The target was a bacterial gamma-butyrobetaine hydroxylase-like N-terminal domain-containing protein.

Target sequence: MIAPKEIRKQGGKSLKITWSDNHPSEYTFRLLRQNCQCAMCVDERSGAQILKKEEVPVALDGLQVNIVGNYALGITFGDGHSTGIFVYKHLRKICPCEQCKAESKPAEAKIYLDKEDLKTRVD

Starting nanobody, numbered sequentially along the chain: EVQLVESGGGLVQPGGSLRLSCAASDYISSFLEFGWYRQAPGKGREFVAAINVLGNTDYADSVKGRFTISRDNSKNTVYLQMNSLRAEDTAVYYCAAMEFRDGPKKYWGQGTQVTVSS

Predicted starting complex, target first:
């Protein structure tokens, strides 16, 4: 199970996470906002991103980062968006580093896990 | 399977108030987010309000200042307080529970009718 070992907010611009496998990730808050999966940002039926990525301000700040249980972060953004919850599995998947981009599988990395929900429902 | 049951709909005059309830079959603390949506005749379903596990809320512009979403873990219920109702608020209102732990997963109630009419 992937989990963070360290989470650091780098001013208002980026979030650094060192994962349990020692992989380092750095996310701009713009990137995080562009990948928000809350009710306002995705289609309620399909899960597809409704938020147009180009409409996210280039210089978007992260105002606050909160730990949610042992599985997610809640983020408040400088555009006023505060409902974003970012599960660690999702954060690890969207890591923008060159290694992670090269390892991404176009077809299966995408959409939606069908039945990882067994773990969350047992919770 | 998670079940959501809405209640509290009805007929109300313009300017009136209603409080919708959404009772869940699992603990509401198990979900990352709850939302209210509505669908008027001849229109698509639209977002109304959301509350996440941290208690942060978001609202459609058309309802800001008039509607308030809330949750009560002791009653295992999410609410939508609707004040200053208008004819354009007439719709079937749906509760949705959203889990993103291992990808998007959304559960829907069957809806409750709200009619705002003189």
């Amino acid at each position: 199970m992937i989990a963070p070992k360290e989470i650091r907010k780098q001013g208002g611009k980026s979030l650094k996470i060192t994962w349990s496998d020692n992989h380092p990730s750095e996310y701009t808050f713009r990137l995080l906002r562009q990948n928000c999966q809350c009710a306002m940002c995705v289609d309620e039926r399909s899960g597809a991103q409704i938020l147009k990525k180009e409409e996210v301000p280039v210089a978007l700040d992260g105002l606050q980062v909160n730990i949610v249980g042992n599985y997610a972060l809640g983020i408040t953004f400088g555009d006023g968006h505060s409902t974003g919850i970012f599960v660690y599995k999702h954060l690890r998947k969207i890591c923008p580093c060159e290694q992670c981009k090269a390892e991404s599988k176009p077809a299966e990395a995408k959409i939606y896990l069908d039945k990882e929900d067994l773990k969350t429902r047992v919770d | 399977e998670v079940q959501l049951v809405e209640s509290g709909g009805g007929l109300v005059q313009p300017g009136g108030s209603l409080r919708l309830s959404c009772a869940a079959s699992d603990y509401i603390s198990s979900f990352l987010e709850f939302g209210w949506y509505r669908q008027a005749p001849g229109k698509g379903r639209e977002f109304v309000a959301a509350i996440n596990v941290l208690g942060n809320t978001d609202y459609a512009d058309s309802v800001k200042g008039r509607f308030t979403i809330s949750r009560d873990n002791s009653k295992n219920t999410v609410y939508l307080q609707m004040n200053s109702l208008r004819a354009e608020d007439t719709a079937v209102y749906y509760c949705a529970a959203m889990e993103f732990r291992d990808g998007p997963k959304k559960y829907w109630g069957q809806g409750t009718q709200v009619t705002v009419s003189s």

Every structure and every effect of a mutation described here came from computational prediction, and none was measured.

## Candidate 1: Ser30→Arg

When Ser30→Arg was introduced, the predicted verdict for binding was essentially no change. This CDR1 position made no steady contact with the target as either serine or arginine, so the added length and positive charge apparently found nothing to engage. The starting design remained our baseline, the best design so far.

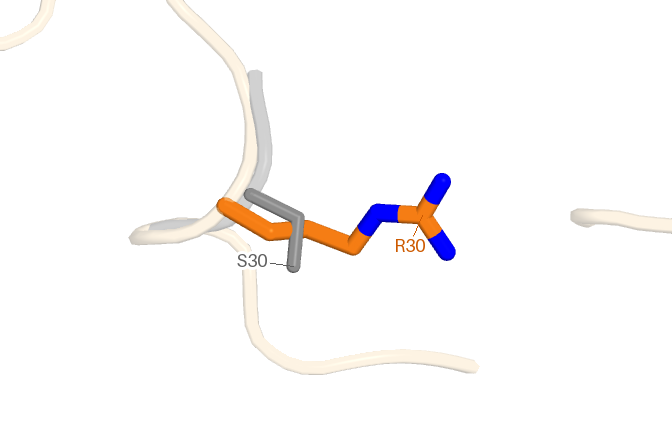
Ser30→Arg, with the old side chain gray and the new one orange; target residues, blue in close-ups, were too distant to be drawn here. The close-ups each come from a single predicted structure, whose polar contacts are dashed; the discussion ignores those that don't recur across predictions.

## Candidate 2: Val53→Ile and Asn56→Tyr

Consider Val53→Ile with Asn56→Tyr, both in CDR2. Relative to the baseline, predicted affinity was sharply lowered. Val53 had rested against the target's Val68 and Ile85, while Asn56 had touched target Ser82 and hydrogen-bonded to its backbone. The mutant could not be placed on the target with confidence. Perhaps this loop had little room for larger side chains, though either mutation could have been responsible. Neither was kept.

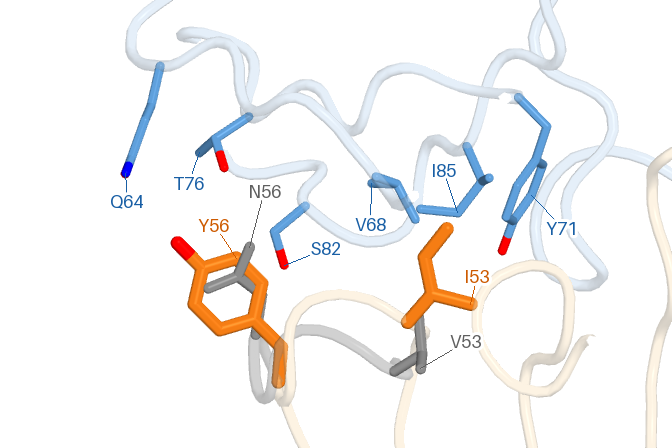
Val53→Ile and Asn56→Tyr, with target residues including Val68, Ser82 and Ile85.

## Candidate 3: Met98→Arg

The Met98→Arg mutation boosted predicted affinity for the target. Methionine at this CDR3 position had only grazed the target's Ala39, whereas arginine formed a hydrogen bond to the backbone of target Gln37. Loops often leave backbone carbonyls exposed, and arginine carries hydrogen-bond donors at the end of a long, flexible arm, which probably explained the gain. Arg98 became part of the baseline.

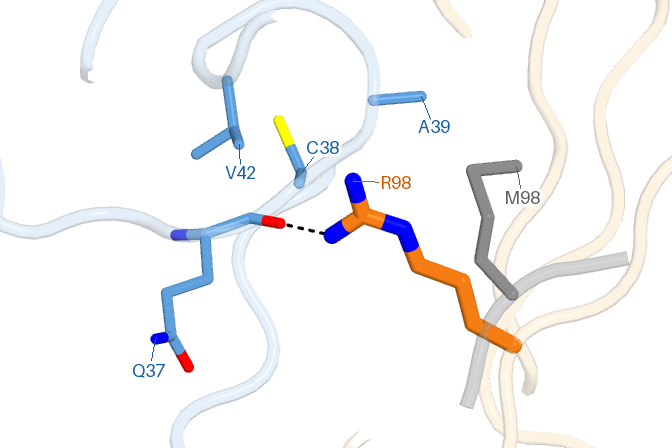
Met98→Arg beside target Gln37, Cys38, Ala39 and Val42.

## Candidate 4: Asn52→Tyr

Under Asn52→Tyr, modelled affinity went down steeply. This CDR2 asparagine had done two jobs, hydrogen-bonding to the backbone of target Thr83 and lying against target Ile85. With tyrosine, no reliable binding arrangement emerged. A large ring was probably unable to fit where a compact amide had approached the target's main chain. Asn52 stayed.

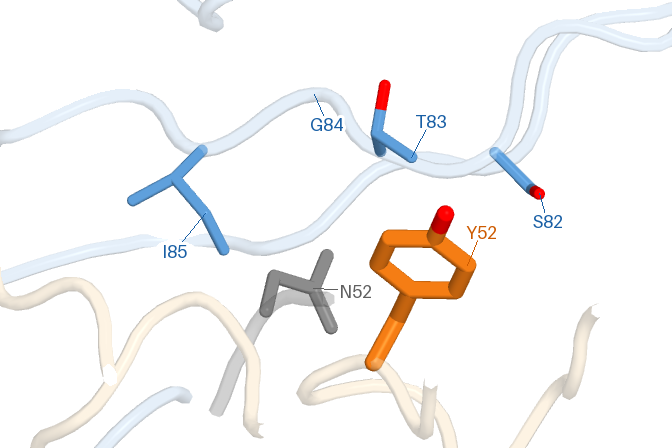
Asn52→Tyr beside the target stretch from Ser82 to Ile85.

## Candidate 5: Leu32→Ser and Glu99→Asp

When Leu32→Ser and Glu99→Asp were introduced, the computed verdict for binding was improvement. In CDR1, Leu32 had leaned on the target's Tyr71 and Ile85; serine instead hydrogen-bonded to Tyr71. The binder's Phe100 also gained contact with Ile85, so a polar bond may have been added while that hydrophobic residue stayed covered. Position 99, in CDR3, had no steady target contact before or after, but an effect on loop shape could not be excluded. Both mutations entered the baseline and shared the credit.

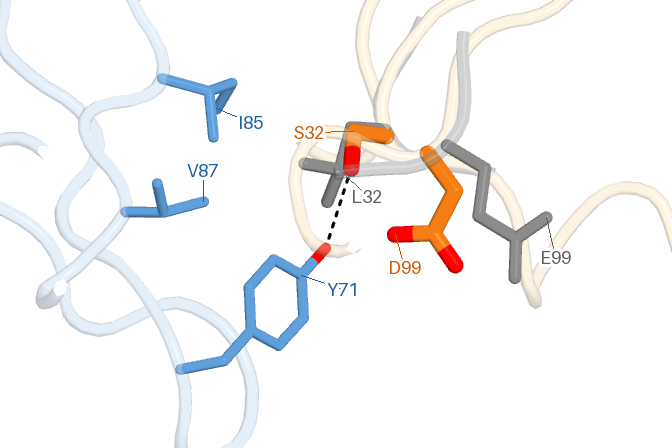
Leu32→Ser and Glu99→Asp, with target Tyr71, Ile85 and Val87.

## Candidate 6: Leu54→Arg and Asp58→Glu

Consider Leu54→Arg with Asp58→Glu. Expected affinity fell far below the baseline. These CDR2 residues had sat against the target's Val68 and Met40, respectively, and the mutant gave no trustworthy complex. Putting a charge beside a nonpolar valine was a plausible cost, although the longer glutamate might also have fitted poorly. The pair was dropped.

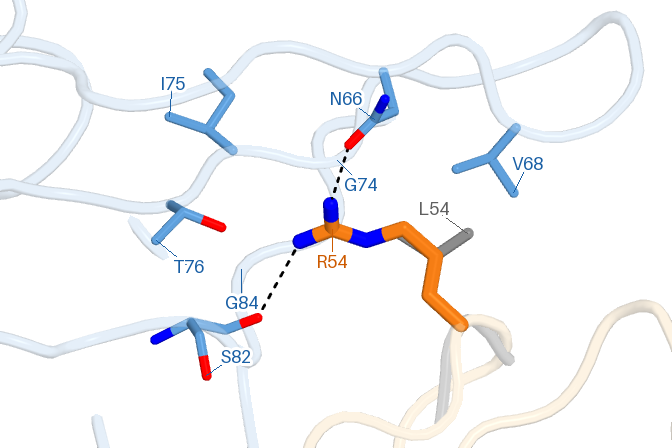
Leu54→Arg, with target residues including Asn66, Val68 and Thr76.

## Candidate 7: Arg98→Trp

The Arg98→Trp mutation compromised predicted affinity. Tryptophan settled against target Ala39 but gave up the hydrogen bond to the target's Gln37 backbone. The bond between binder Ser32 and target Tyr71 disappeared too. The new nonpolar contact apparently did not repay those polar losses, and the baseline kept arginine.

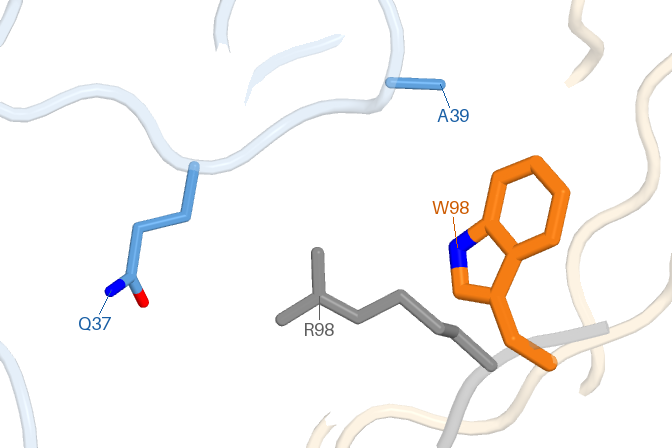
Arg98→Trp beside target Gln37 and Ala39.

## Candidate 8: Tyr59→Arg

Under Tyr59→Arg, computed affinity went up. Tyrosine at this CDR2 position had only brushed the target's Met40, and arginine did the same, so the contacts did not explain the improvement. Arg59 was carried forward alongside Ser32, Arg98 and Asp99.

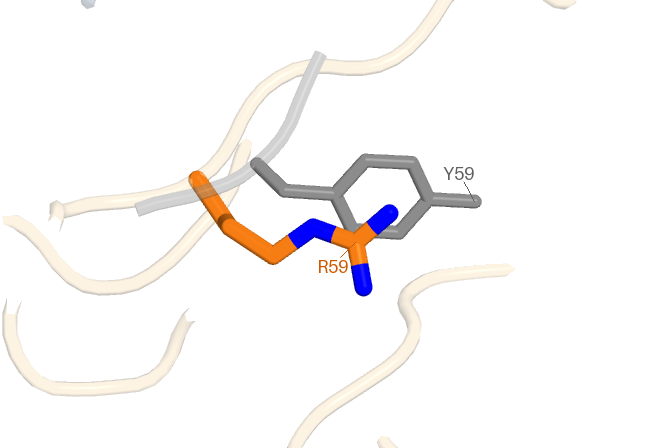
Tyr59→Arg, with no target residue near enough to be drawn.

## Candidate 9: Arg101→Leu and Lys105→Ile

With Arg101→Leu and Lys105→Ile in CDR3, the predicted verdict for binding was severe impairment. Arg101 had lain against target Tyr71, whereas leucine met target Val87. Position 105 exchanged a glancing contact with target Asp117 for one with target Glu44, and the binder shifted. Replacing two positive side chains with hydrophobic ones may have changed how the loop sat, but their effects could not be separated. Neither was retained.

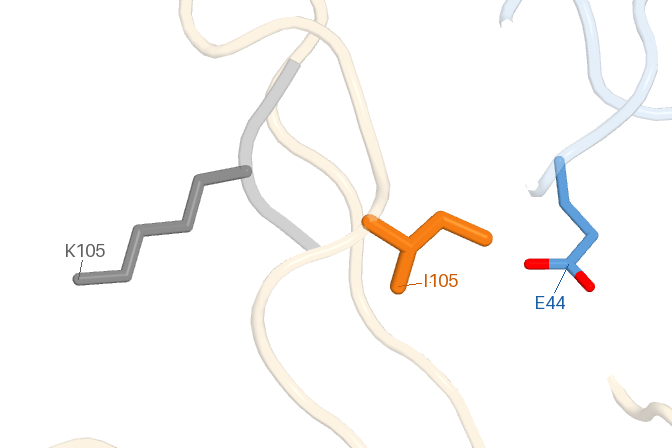
Lys105→Ile near target Glu44, with the old binder laid onto the new pose.

## Candidate 10: Tyr107→Asn

Consider Tyr107→Asn. Relative to the baseline, modelled affinity was neither appreciably raised nor lowered. Neither residue held a steady contact with the target, which probably explained why this CDR3 position tolerated trading a ring for a small amide. The baseline kept tyrosine.

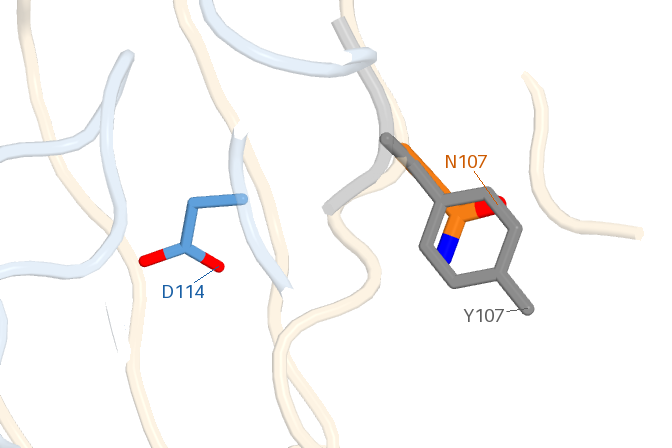
Tyr107→Asn, with target Asp114.

## Candidate 11: Arg98→Ile

The Arg98→Ile mutation badly compromised expected affinity. Isoleucine's side chain could not reproduce the hydrogen bond to the target's Gln37 backbone, and the binder's placement became uncertain. Methionine and tryptophan had also lacked that bond without such a collapse, so isoleucine's branching close to the main chain may have carried an extra cost. Arg98 stayed.

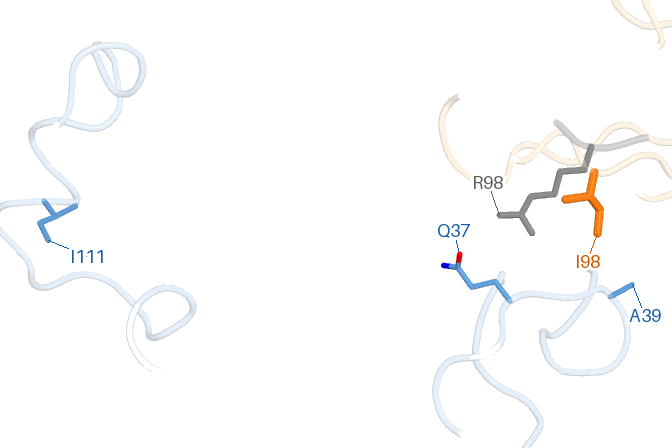
Arg98→Ile, with target Gln37, Ala39 and Ile111.

## Candidate 12: Lys105→Tyr

Under Lys105→Tyr, predicted affinity went down sharply. Lysine had scarcely reached target Asp117, but tyrosine lodged against target Ala39 in a shifted complex. The binder's Ser32, Arg98 and Phe100 gained packing contacts with target Ile85, Gln37 and Val68, respectively. However, target Tyr71 lost both its hydrogen bond with binder Ser32 and its contact with binder Arg101. A peripheral mutation thus seemed able to disturb the wider interface, and it was not kept.

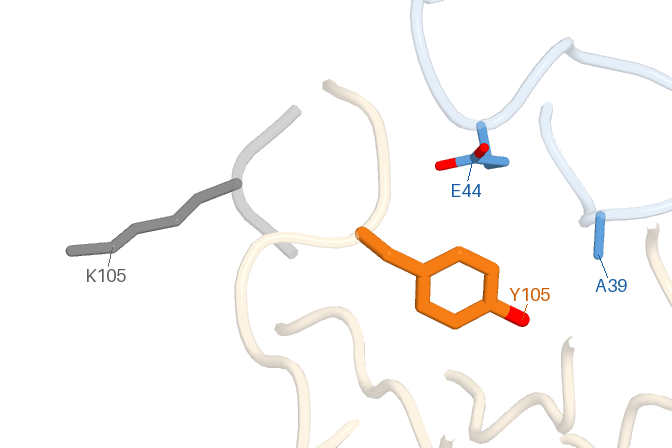
Lys105→Tyr near target Ala39 and Glu44, with the old binder superimposed on the new pose.

## Candidate 13: Glu33→Met

When Glu33→Met was introduced, the computed verdict for binding was heavy impairment. This CDR1 glutamate had nestled against the target's Cys38 and Ala39 and hydrogen-bonded to the Ala39 backbone. Methionine yielded no convincing complex. It is similar in length but lacks the carboxylate, which suggested that the site needed a good hydrogen-bond acceptor. Glu33 remained.

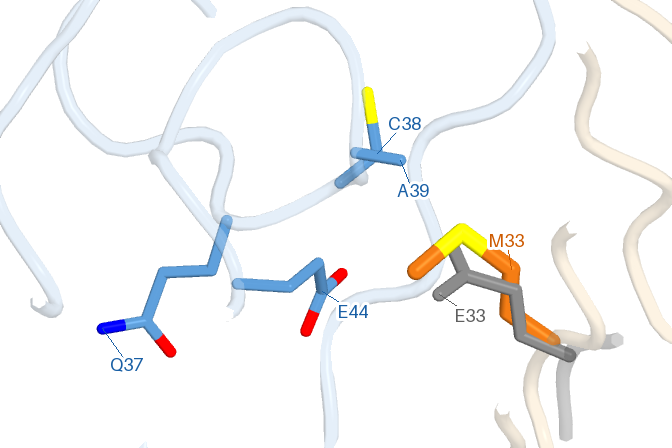
Glu33→Met beside target Gln37, Cys38, Ala39 and Glu44.

## Candidate 14: Phe100→Leu and Arg101→Tyr

Consider Phe100→Leu with Arg101→Tyr. Against the baseline, predicted affinity was greatly lowered. Phenylalanine had spanned the target's Ile85 and Val87, while the smaller leucine reached only Ile85. Tyrosine preserved position 101's contact with target Tyr71, yet binder Ser32 lost its hydrogen bond there. Thinner hydrophobic coverage and disruption around Tyr71 could both have contributed. The baseline was unchanged.

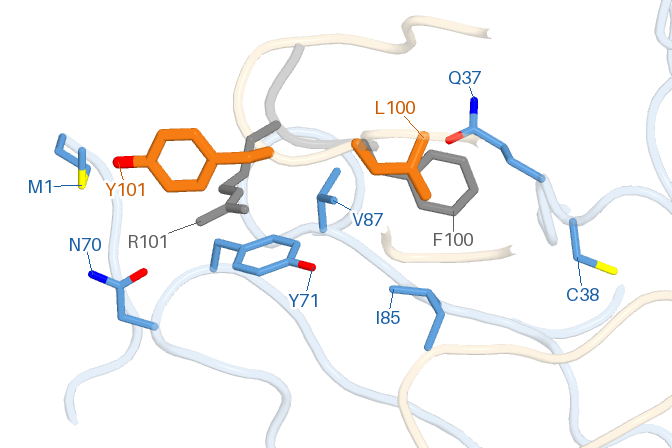
Phe100→Leu and Arg101→Tyr, with target residues including Tyr71, Ile85 and Val87.

## Candidate 15: Ser32→Ile and Asn56→Leu

The Ser32→Ile and Asn56→Leu mutations severely compromised modelled affinity. The new side chains still touched target Tyr71 and Ser82, respectively, but both hydrogen bonds were gone. The binder moved: its Val53 and Leu54 picked up target Ile85, its Phe100 left Ile85 for Tyr71, and its Arg101 lost Tyr71. The polar bonds may have helped set the binder's orientation in a way that less directional hydrophobic contacts could not. Both mutations were discarded.

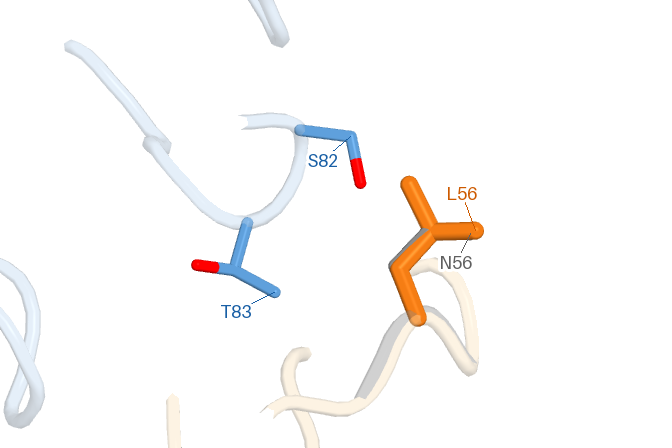
Asn56→Leu near target Ser82 and Thr83, with the old binder overlaid on the new pose.

## Candidate 16: Glu33→Asp and Asp58→Asn

Under Glu33→Asp and Asp58→Asn, expected affinity went a long way down. Position 33 lost its hold on target Cys38 and Ala39 and merely skimmed target Thr83 and Ile85. Asn58 kept the contact with target Met40 and added packing and a hydrogen bond to Thr83. As the binder shifted, its Ser30 and Phe31 replaced Ser32 and Arg101 at target Tyr71. Aspartate may have been too short to reach the Ala39 backbone, although it was never tried alone. Neither mutation was kept.

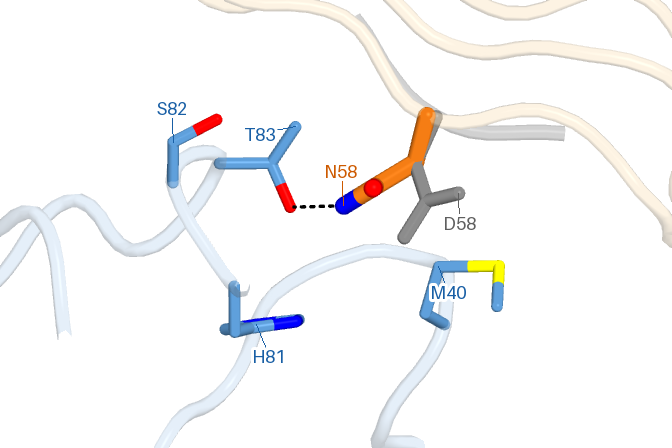
Asp58→Asn, with target Met40, His81, Ser82 and Thr83.

## Candidate 17: Glu33→Ala and Lys106→Arg

When Glu33→Ala and Lys106→Arg were introduced, the predicted verdict for binding was major impairment. Alanine made no steady contact where glutamate had gripped target Cys38 and Ala39. In CDR3, Arg106 pressed against target Glu44, which lysine had only grazed, but binder Tyr37 lost that same partner. The complex rearranged, again separating binder Ser32 and Arg101 from target Tyr71. The result fitted a need for glutamate at position 33, without clearing Arg106. The baseline stood.

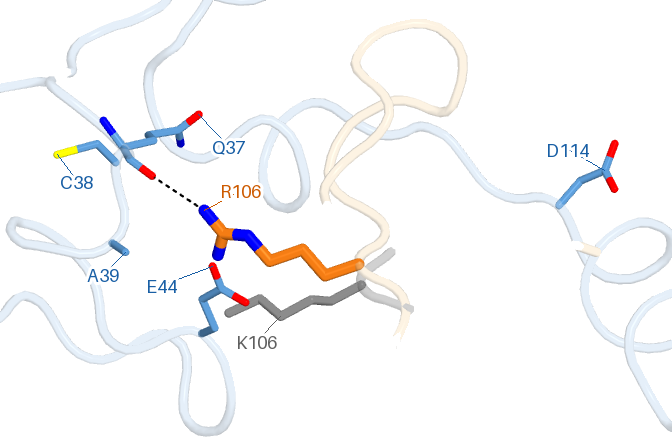
Lys106→Arg, with target residues including Ala39, Glu44 and Asp114.

## Candidate 18: Leu54→Phe

Consider Leu54→Phe. Relative to the baseline, computed affinity was drastically lowered. Leucine had fitted against Asn66 and Val68 on a target strand, and with phenylalanine no dependable placement was found. Since the side chain stayed hydrophobic, size or shape was the likelier problem, a reading also consistent with the earlier candidate carrying arginine here. Leu54 was retained.

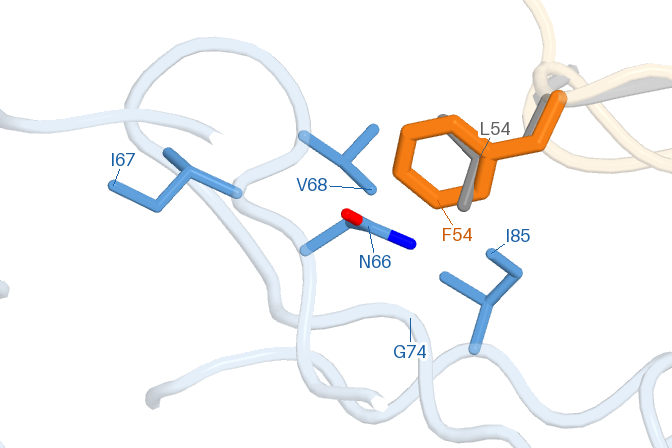
Leu54→Phe, with target residues including Asn66, Val68 and Ile85.

## The resulting design

The best design overall was candidate 8, which carried Leu32→Ser, Tyr59→Arg, Met98→Arg and Glu99→Asp. It was predicted to bind far better than the starting nanobody, with a confidently modelled interface.

Final sequence: EVQLVESGGGLVQPGGSLRLSCAASDYISSFSEFGWYRQAPGKGREFVAAINVLGNTDRADSVKGRFTISRDNSKNTVYLQMNSLRAEDTAVYYCAARDFRDGPKKYWGQGTQVTVSS

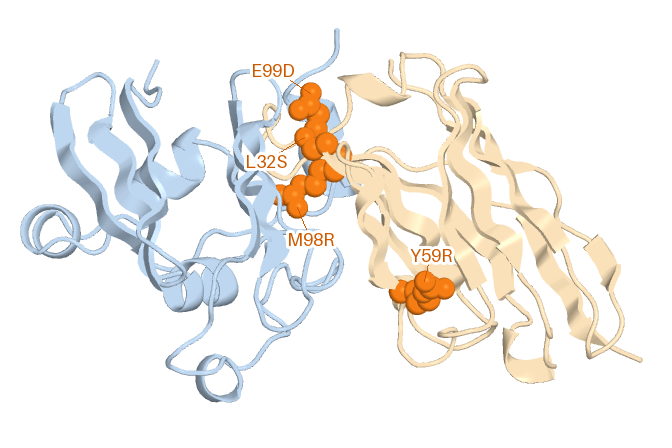
The whole final complex, with the target pale blue, the binder pale orange and the side chains that differ from the start as orange spheres.

So what did this target want from a binder? The predictions favored polar side chains able to reach the backbone of its loops: binder Glu33 to target Ala39, Arg98 to Gln37, Asn52 to Thr83 and Asn56 to Ser82. Single mutations supported the first three, while Asn56 was changed only in pairs. Arginine was also favored at binder position 59, for no evident structural reason.

Along the target's strands, the predictions favored hydrophobic residues of matching size, with binder Val53 and Leu54 against target Val68, and binder Phe100 across target Ile85 and Val87. Target Tyr71 was best served by a hydrogen bond from the small Ser32 with Arg101 alongside, an arrangement that many poorer candidates disrupted. The binder's framework contributed too, though it was never varied: Phe47 lay against target Ala39 and Met40, while Tyr37, Trp108 and a salt bridge from binder Arg45 engaged target Glu44.

The predictions argued against adding bulk at binder positions 52 and 54, replacing the hydrogen-bonding residues with hydrophobic ones, shortening Glu33, or placing a large hydrophobic or aromatic residue at 105. They favored keeping the binder seated on its polar anchors, since new contacts never made up for a shifted pose.